Researcher: A lone tryptophan sits among the helix and strand residues of this site on thioredoxin H2-2, from flowering plants. The binder is a 69-residue minibinder.

Target: MMVINFTASWCGPCRTIEPAIKVLAAKFTDVIFVKIDVDELMSVSEEWKVQTMPTFVLVKKGMEVDKVVGAKKDELQRKIERQRF

Starting binder: MKEFYEKLIEKIVKINFPDYEVVAAYLKEQTEDIVIFEVVIKDKDGKEYSIEFIFPSEEFKEEIEKLLQ

The two are predicted to dock like this:
């Protein structure tokens, strides 16, 4: 499973949650995290229909299986736990 | 070690970002728990972008390989 972290340099909440993302990456050894700056890769953010930063898209086999809108670390962890199977 | 992650990165990009091609991957950070790569990709027009990948550390290699399933 992969988690795409759509972020932007102007996004304070995005920077605040980064340490928690590293903790989750260390905890879930079967999950890969990818950080994408929407201002640099706008076509990718549009393809995945991301309008709010941060947004975390949970992906299996190239397909969205869930989404977390906002810097909600506990919701992100719970959704990762449900989807990693 | 770098070669393993480069192959994995190429597969992930091919599946999830098919309009882009991997140009290079650079080891940015490595701890006991995670490995972070900065990956340069290019679009069809040849414009380059940088994205960051965080992987579990190499000791979880078998678990990481299952991510391509």
């Amino acid at each position: 499973m992969m988690v795409i972290n759509f972020t932007a340099s102007w996004c304070g909440p995005c920077r605040t949650i980064e340490p928690a993302i590293k903790v989750l990456a260390a905890k879930f050894t079967d999950v890969i995290f990818v950080k994408i700056d929407v201002d640099e890769l706008m076509s990718v953010s549009e393809e995945w229909k991301v309008q709010t930063m941060p947004t975390f898209v949970l992906v299996k086999k190239g397909m969205e299986v869930d989404k977390v809108v906002g810097a909600k670390k506990d919701e992100l962890q719970r959704k990762i736990e449900r989807q990693r199977f | 070690m770098k070669e393993f992650y480069e192959k994995l990165i190429e597969k992930i990009v091919k599946i999830n970002f098919p309009d882009y091609e991997v140009v290079a991957a650079y080891l940015k950070e490595q701890t006991e728990d995670i490995v972070i790569f900065e990956v340069v990709i290019k679009d069809k027009d040849g414009k380059e972008y940088s994205i960051e990948f965080i992987f579990p550390s190499e000791e979880f290699k078998e678990e990481i390989e299952k991510l391509l399933q």

Modeller: Every structure and binding outcome here is computed rather than measured. Each round is compared with the parent, the best design so far.

Researcher: Is the F55→I/L67→V variant a stronger binder than the start, or a weaker one?

Modeller: Stronger, by prediction, so it becomes the parent. Both positions still rest against target I32, while helix position 67 trades target D30 for M1. Methionine may suit a hydrophobic side chain better than aspartate does, but neither substitution can be credited alone.

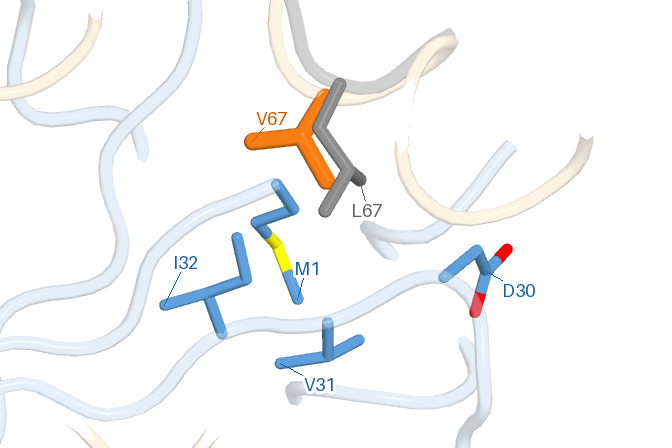
L67→V, with the old side chain gray, the new one orange, and target M1, D30, V31 and I32 blue. Throughout, dashed lines are the polar contacts of just the one model drawn; the discussion ignores those that don't recur across predictions.

Researcher: Is D43→N/F60→D likely to harm binding?

Modeller: No, it is predicted to be neutral, and the parent stays. Position 43 has no steady target contact either way. Loop position 60 and binder E63 both lose target T29, but gains elsewhere, including a backbone hydrogen bond from binder V67 to target M1, may compensate.

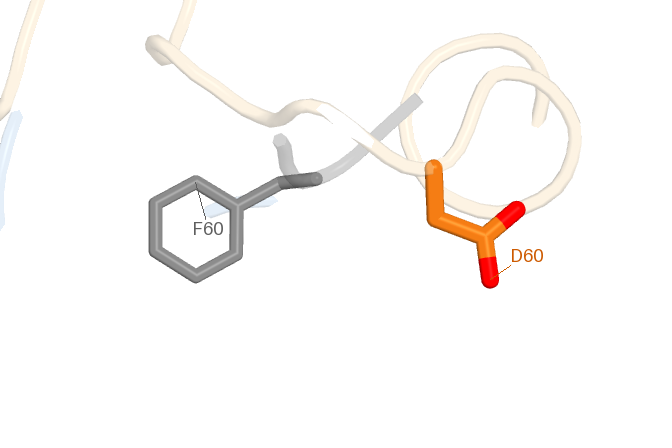
F60→D, with the old binder laid onto the new pose and no target residue near enough to draw.

Researcher: How does D19→E/Y20→F compare with the parent?

Modeller: It is expected to match the parent, which stays. In this binder loop, F20 still lies against target L41 and V44 but lacks the hydroxyl that bonded to target S43. The longer E19 brings its negative charge near target E47.

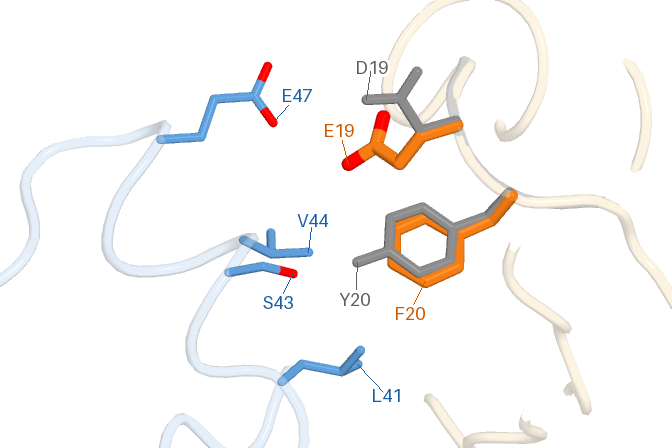
D19→E/Y20→F beside target L41, S43, V44 and E47.

Researcher: True or false: F17→L/Y49→L changes binding very little.

Modeller: False; predicted binding deteriorates. Binder F17 reaches from its loop to target I4, I36 and V44, whereas leucine only grazes V44. Strand position 49 keeps target E40 and L41, so an underfilled hydrophobic patch at 17 is the likelier cause.

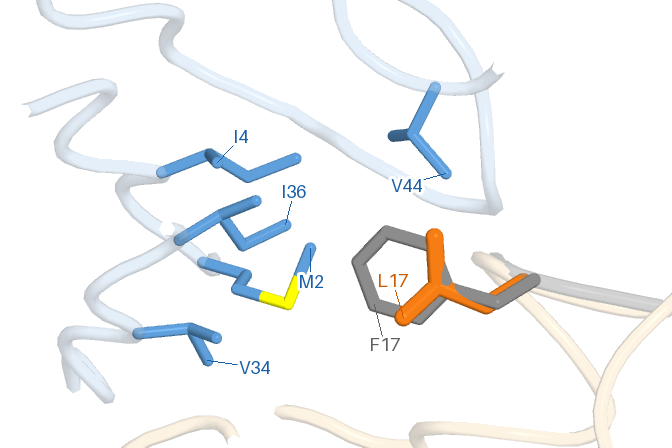
F17→L beside target M2, I4, V34, I36 and V44.

Researcher: What affinity change is expected for E29→Y/P56→K?

Modeller: A predicted decrease. The binder's first strand loses its salt bridge from E29 to target K22, and tyrosine finds no steady partner. Binder K56 keeps target T29 and adds a hydrogen bond to the backbone of target A26, apparently too little to offset losing the charge pair or proline's rigidity.

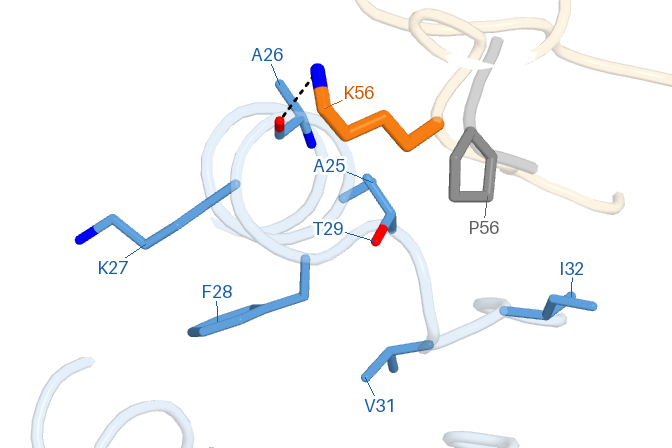
P56→K near target A25, A26, K27, F28 and T29.

Researcher: Would I12→K/F53→H be preferred for engaging the target?

Modeller: No, the parent is predicted to bind far better. Its I12, on the first helix, meets target I32, and its F53, on the third strand, meets target V34. The variant cannot be placed reliably, perhaps because polar side chains are costly to bury there.

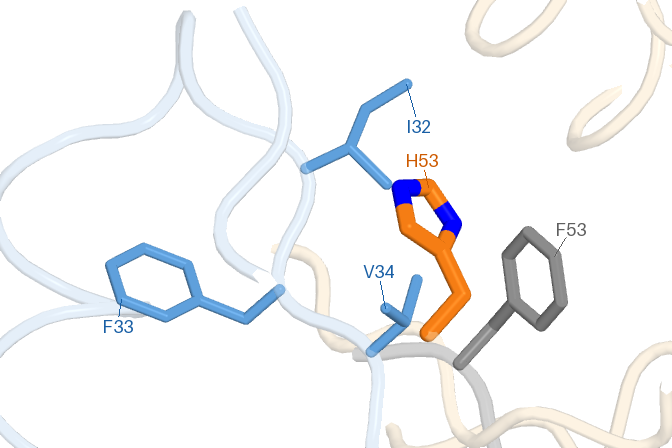
F53→H beside target I32, F33 and V34.

Researcher: Does F17→K/E29→G make a stronger binder or a weaker one?

Modeller: A far weaker one, by prediction, with no trustworthy bound arrangement. A charge replaces the ring that covered target I4, I36 and V44, and glycine cannot pair with target K22. Either loss could contribute.

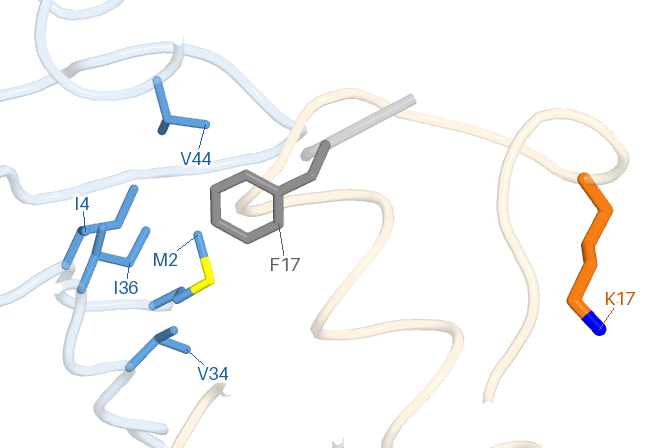
F17→K laid onto the earlier design's pose, near target M2, I4, V34, I36 and V44.

Researcher: Is I15→R/Y20→F likely to be harmful?

Modeller: No, it is predicted to help, and becomes the parent. On the first helix, R15 settles against target K61 and G62, which isoleucine only brushed. Binder F20 keeps target L41 and V44, and binder F17 adds target V34. Since Y20→F was part of a neutral pair earlier, arginine's reach is a plausible cause, though it is not isolated.

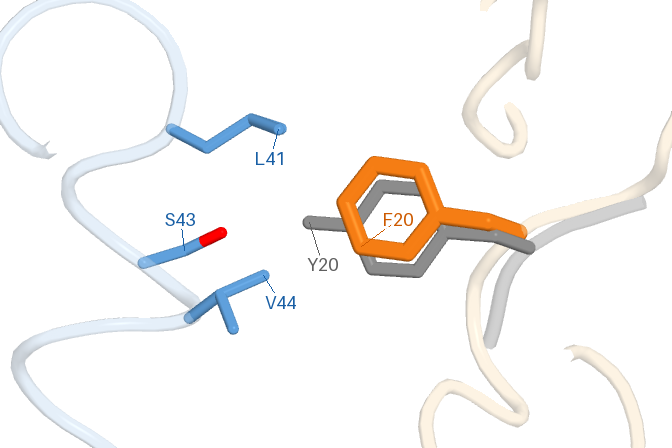
Y20→F beside target L41, S43 and V44.

Researcher: How does F17→P/I51→A fare against this parent?

Modeller: It is expected to fall far short. The pose shifts, and P17 leaves the hydrophobic patch, just skimming target K61 and G62, which binder R15 loses. Strand position 51 makes only light contact before and after. Losing the ring and constraining the loop may both matter.

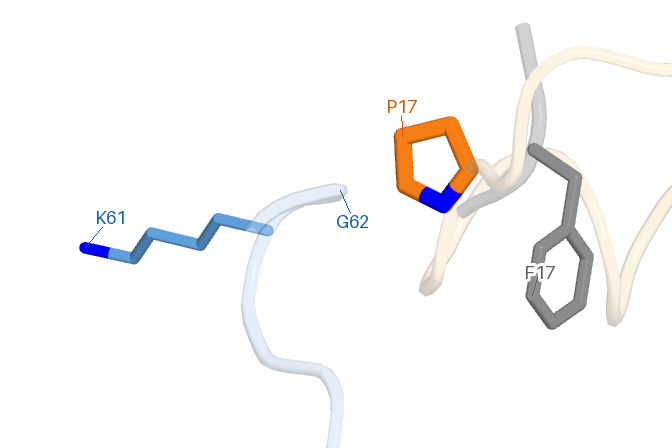
F17→P near target K61 and G62, with the old binder laid onto the new pose.

Researcher: True or false: L8→E/E52→R makes little difference.

Modeller: False; modelled binding deteriorates greatly. Strand position 52 keeps its backbone hydrogen bond with target K35, but their salt bridge becomes a meeting of positive charges, despite a new bridge to target E18. Helix position 8 loses target I32. Repulsion and lost hydrophobic contact could each be responsible.

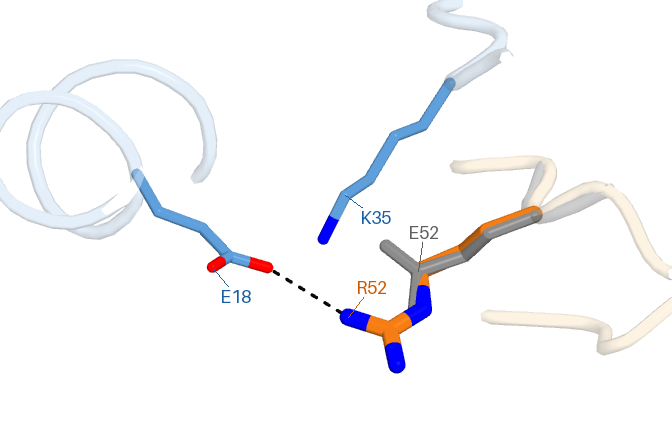
E52→R beside target E18 and K35.

Researcher: What is the expected affinity change for F20→L/Q69→I?

Modeller: A large predicted decrease. Binder F20 spanned target L41 and V44, but leucine hardly reaches V44. The binder's terminal residue only grazes target K61 either way, which points to the missing ring.

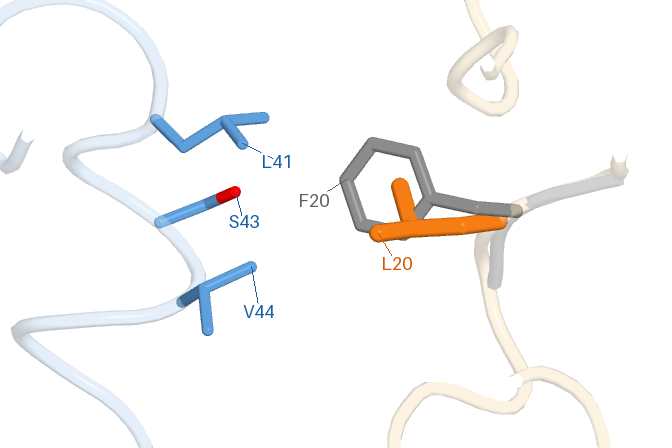
F20→L beside target L41, S43 and V44.

Researcher: Would F17→L/F60→Q be preferred over the parent?

Modeller: No, the parent's computed binding is far better. Binder Q60 retains target T29, while L17 gives up target I4, V34 and I36 and scarcely meets V44. Again, leucine seems unable to cover what the ring does.

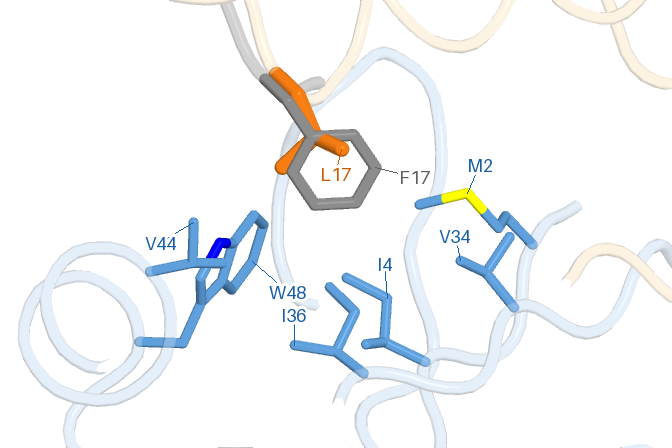
F17→L among target M2, I4, V34, I36, V44 and W48.

Researcher: Is the L8→V/F60→H variant stronger or weaker?

Modeller: Neither; it is predicted to bind equivalently, so the parent stays. The shorter V8 has only a glancing contact with target I32, and H60 still lies against target T29. Both positions appear to tolerate some change.

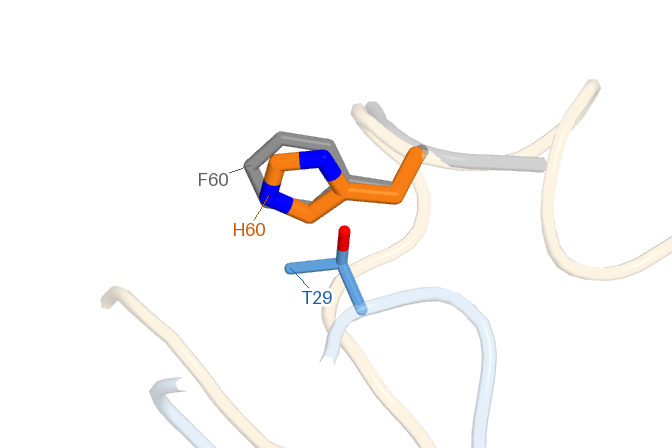
F60→H beside target T29.

Researcher: Is I41→L/Y49→H likely to hurt binding?

Modeller: No, the prediction is neutral, and neither is carried forward. Binder strand position 41 loses only a marginal contact. Binder H49 keeps target L41 and hydrogen-bonds to the backbone of target E40, apparently a fair exchange for tyrosine's packing.

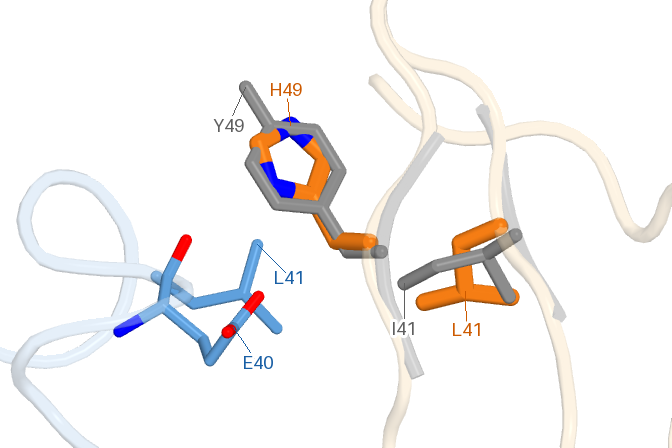
I41→L/Y49→H beside target E40 and L41.

Researcher: How does I55→F/E63→D affect this binder?

Modeller: It is expected to match the parent, which stays. Restored F55 meets target I32 as isoleucine did, though binder L8 loses that contact. On the second helix, D63 preserves the hydrogen bond to target T29 and the packing against T29 and D30.

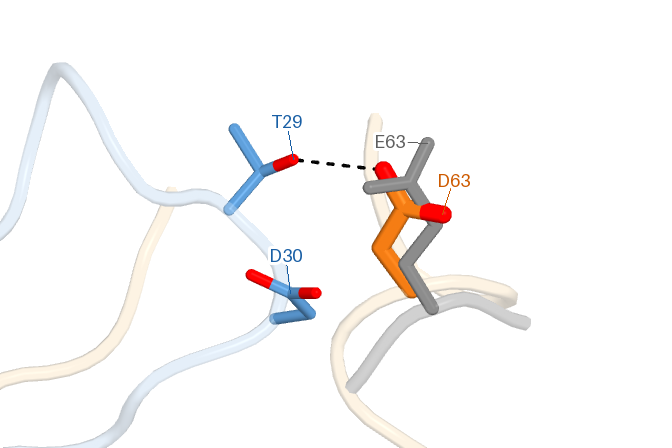
E63→D beside target T29 and D30.

Researcher: True or false: N16→T/E63→D changes binding very little.

Modeller: False; predicted binding improves, and this becomes the parent. On the first helix, T16 keeps target M2 and adds the tryptophan, target W48. Binder I12 and F17 also gain target M2, while D63 repeats glutamate's contacts. Threonine's methyl group may suit these nonpolar neighbours, although it is never tested alone.

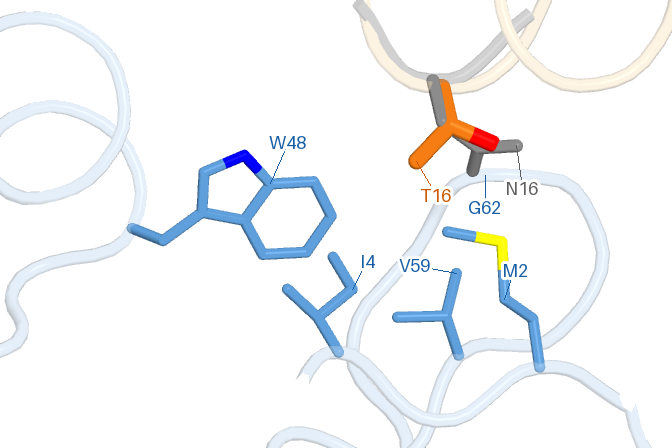
N16→T near target M2, I4, W48, V59 and G62.

Researcher: What affinity change is expected from F17→M/F53→W?

Modeller: A large computed decrease. Binder M17 merely brushes target I36, where phenylalanine covered the whole patch, and binder T16 loses target W48. Binder W53 adds target I32, but binder I12 loses it. A flexible chain seems a poor replacement for the ring, and tryptophan's bulk may also interfere.

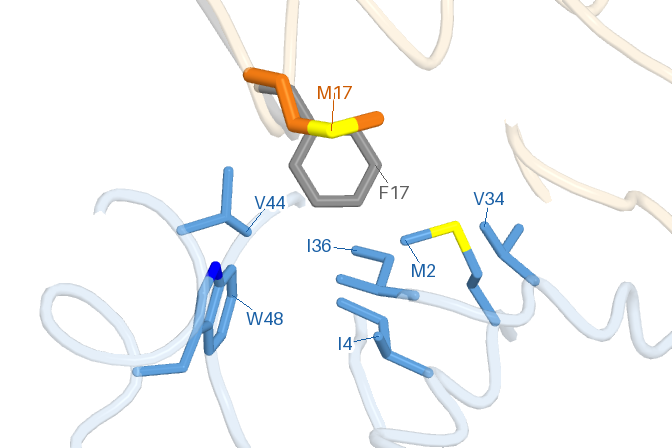
F17→M among target M2, I4, V34, I36, V44 and W48.

Researcher: Would Y49→E/F53→Y be preferred for engaging the target?

Modeller: No, the parent is predicted to bind far better. Binder E49 puts a negative charge beside target E40. Binder Y53 adds target I32 but brings a hydroxyl to a hydrophobic surface, and binder F17 loses target M2 and V34. Either substitution could be at fault.

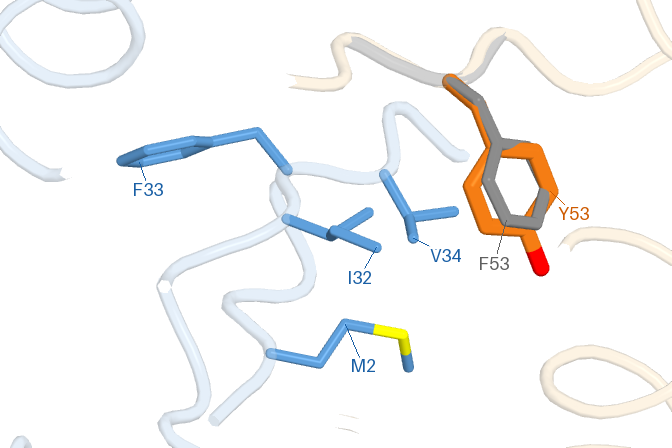
F53→Y beside target M2, I32, F33 and V34.

Researcher: Which design is best overall?

Modeller: The one carrying I15→R/N16→T/Y20→F/F55→I/E63→D/L67→V. It is predicted to bind far better than the start, with a confidently modelled interface.

Final binder: MKEFYEKLIEKIVKRTFPDFEVVAAYLKEQTEDIVIFEVVIKDKDGKEYSIEFIIPSEEFKEDIEKVLQ

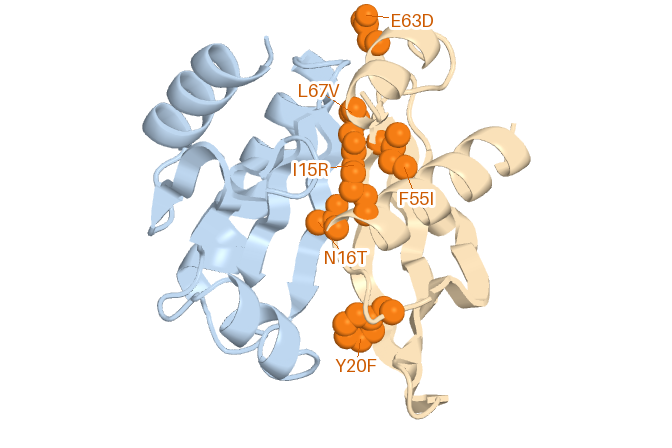
The final complex, with the target pale blue, the binder pale orange and side chains that differ from the start as orange spheres.

Researcher: What does this target want from a binder?

Modeller: The predictions favor a paired strand flanked by hydrophobic packing. Binder E52 and I54 make backbone hydrogen bonds with target K35 and F33. Phenylalanine is favored at binder 17, over target M2, I4, V34, I36 and V44; at 20, against target L41 and V44; and at 53, against target V34. Nonpolar side chains at binder 8, 12, 55 and 67 surround target I32, and glutamates at 29 and 52 pair with target K22 and K35. Binder R15 and T16 extend the contact to target K61 and W48, while binder 60 accepts varied side chains.

Substitutions come in pairs here, so individual blame is inferred. Still, the predictions argue against replacing the rings at binder 17 or 20 with nonaromatic side chains, adding polarity at 8, 12 or 53, breaking the salt bridges, and placing like charges beside target K35 or E40.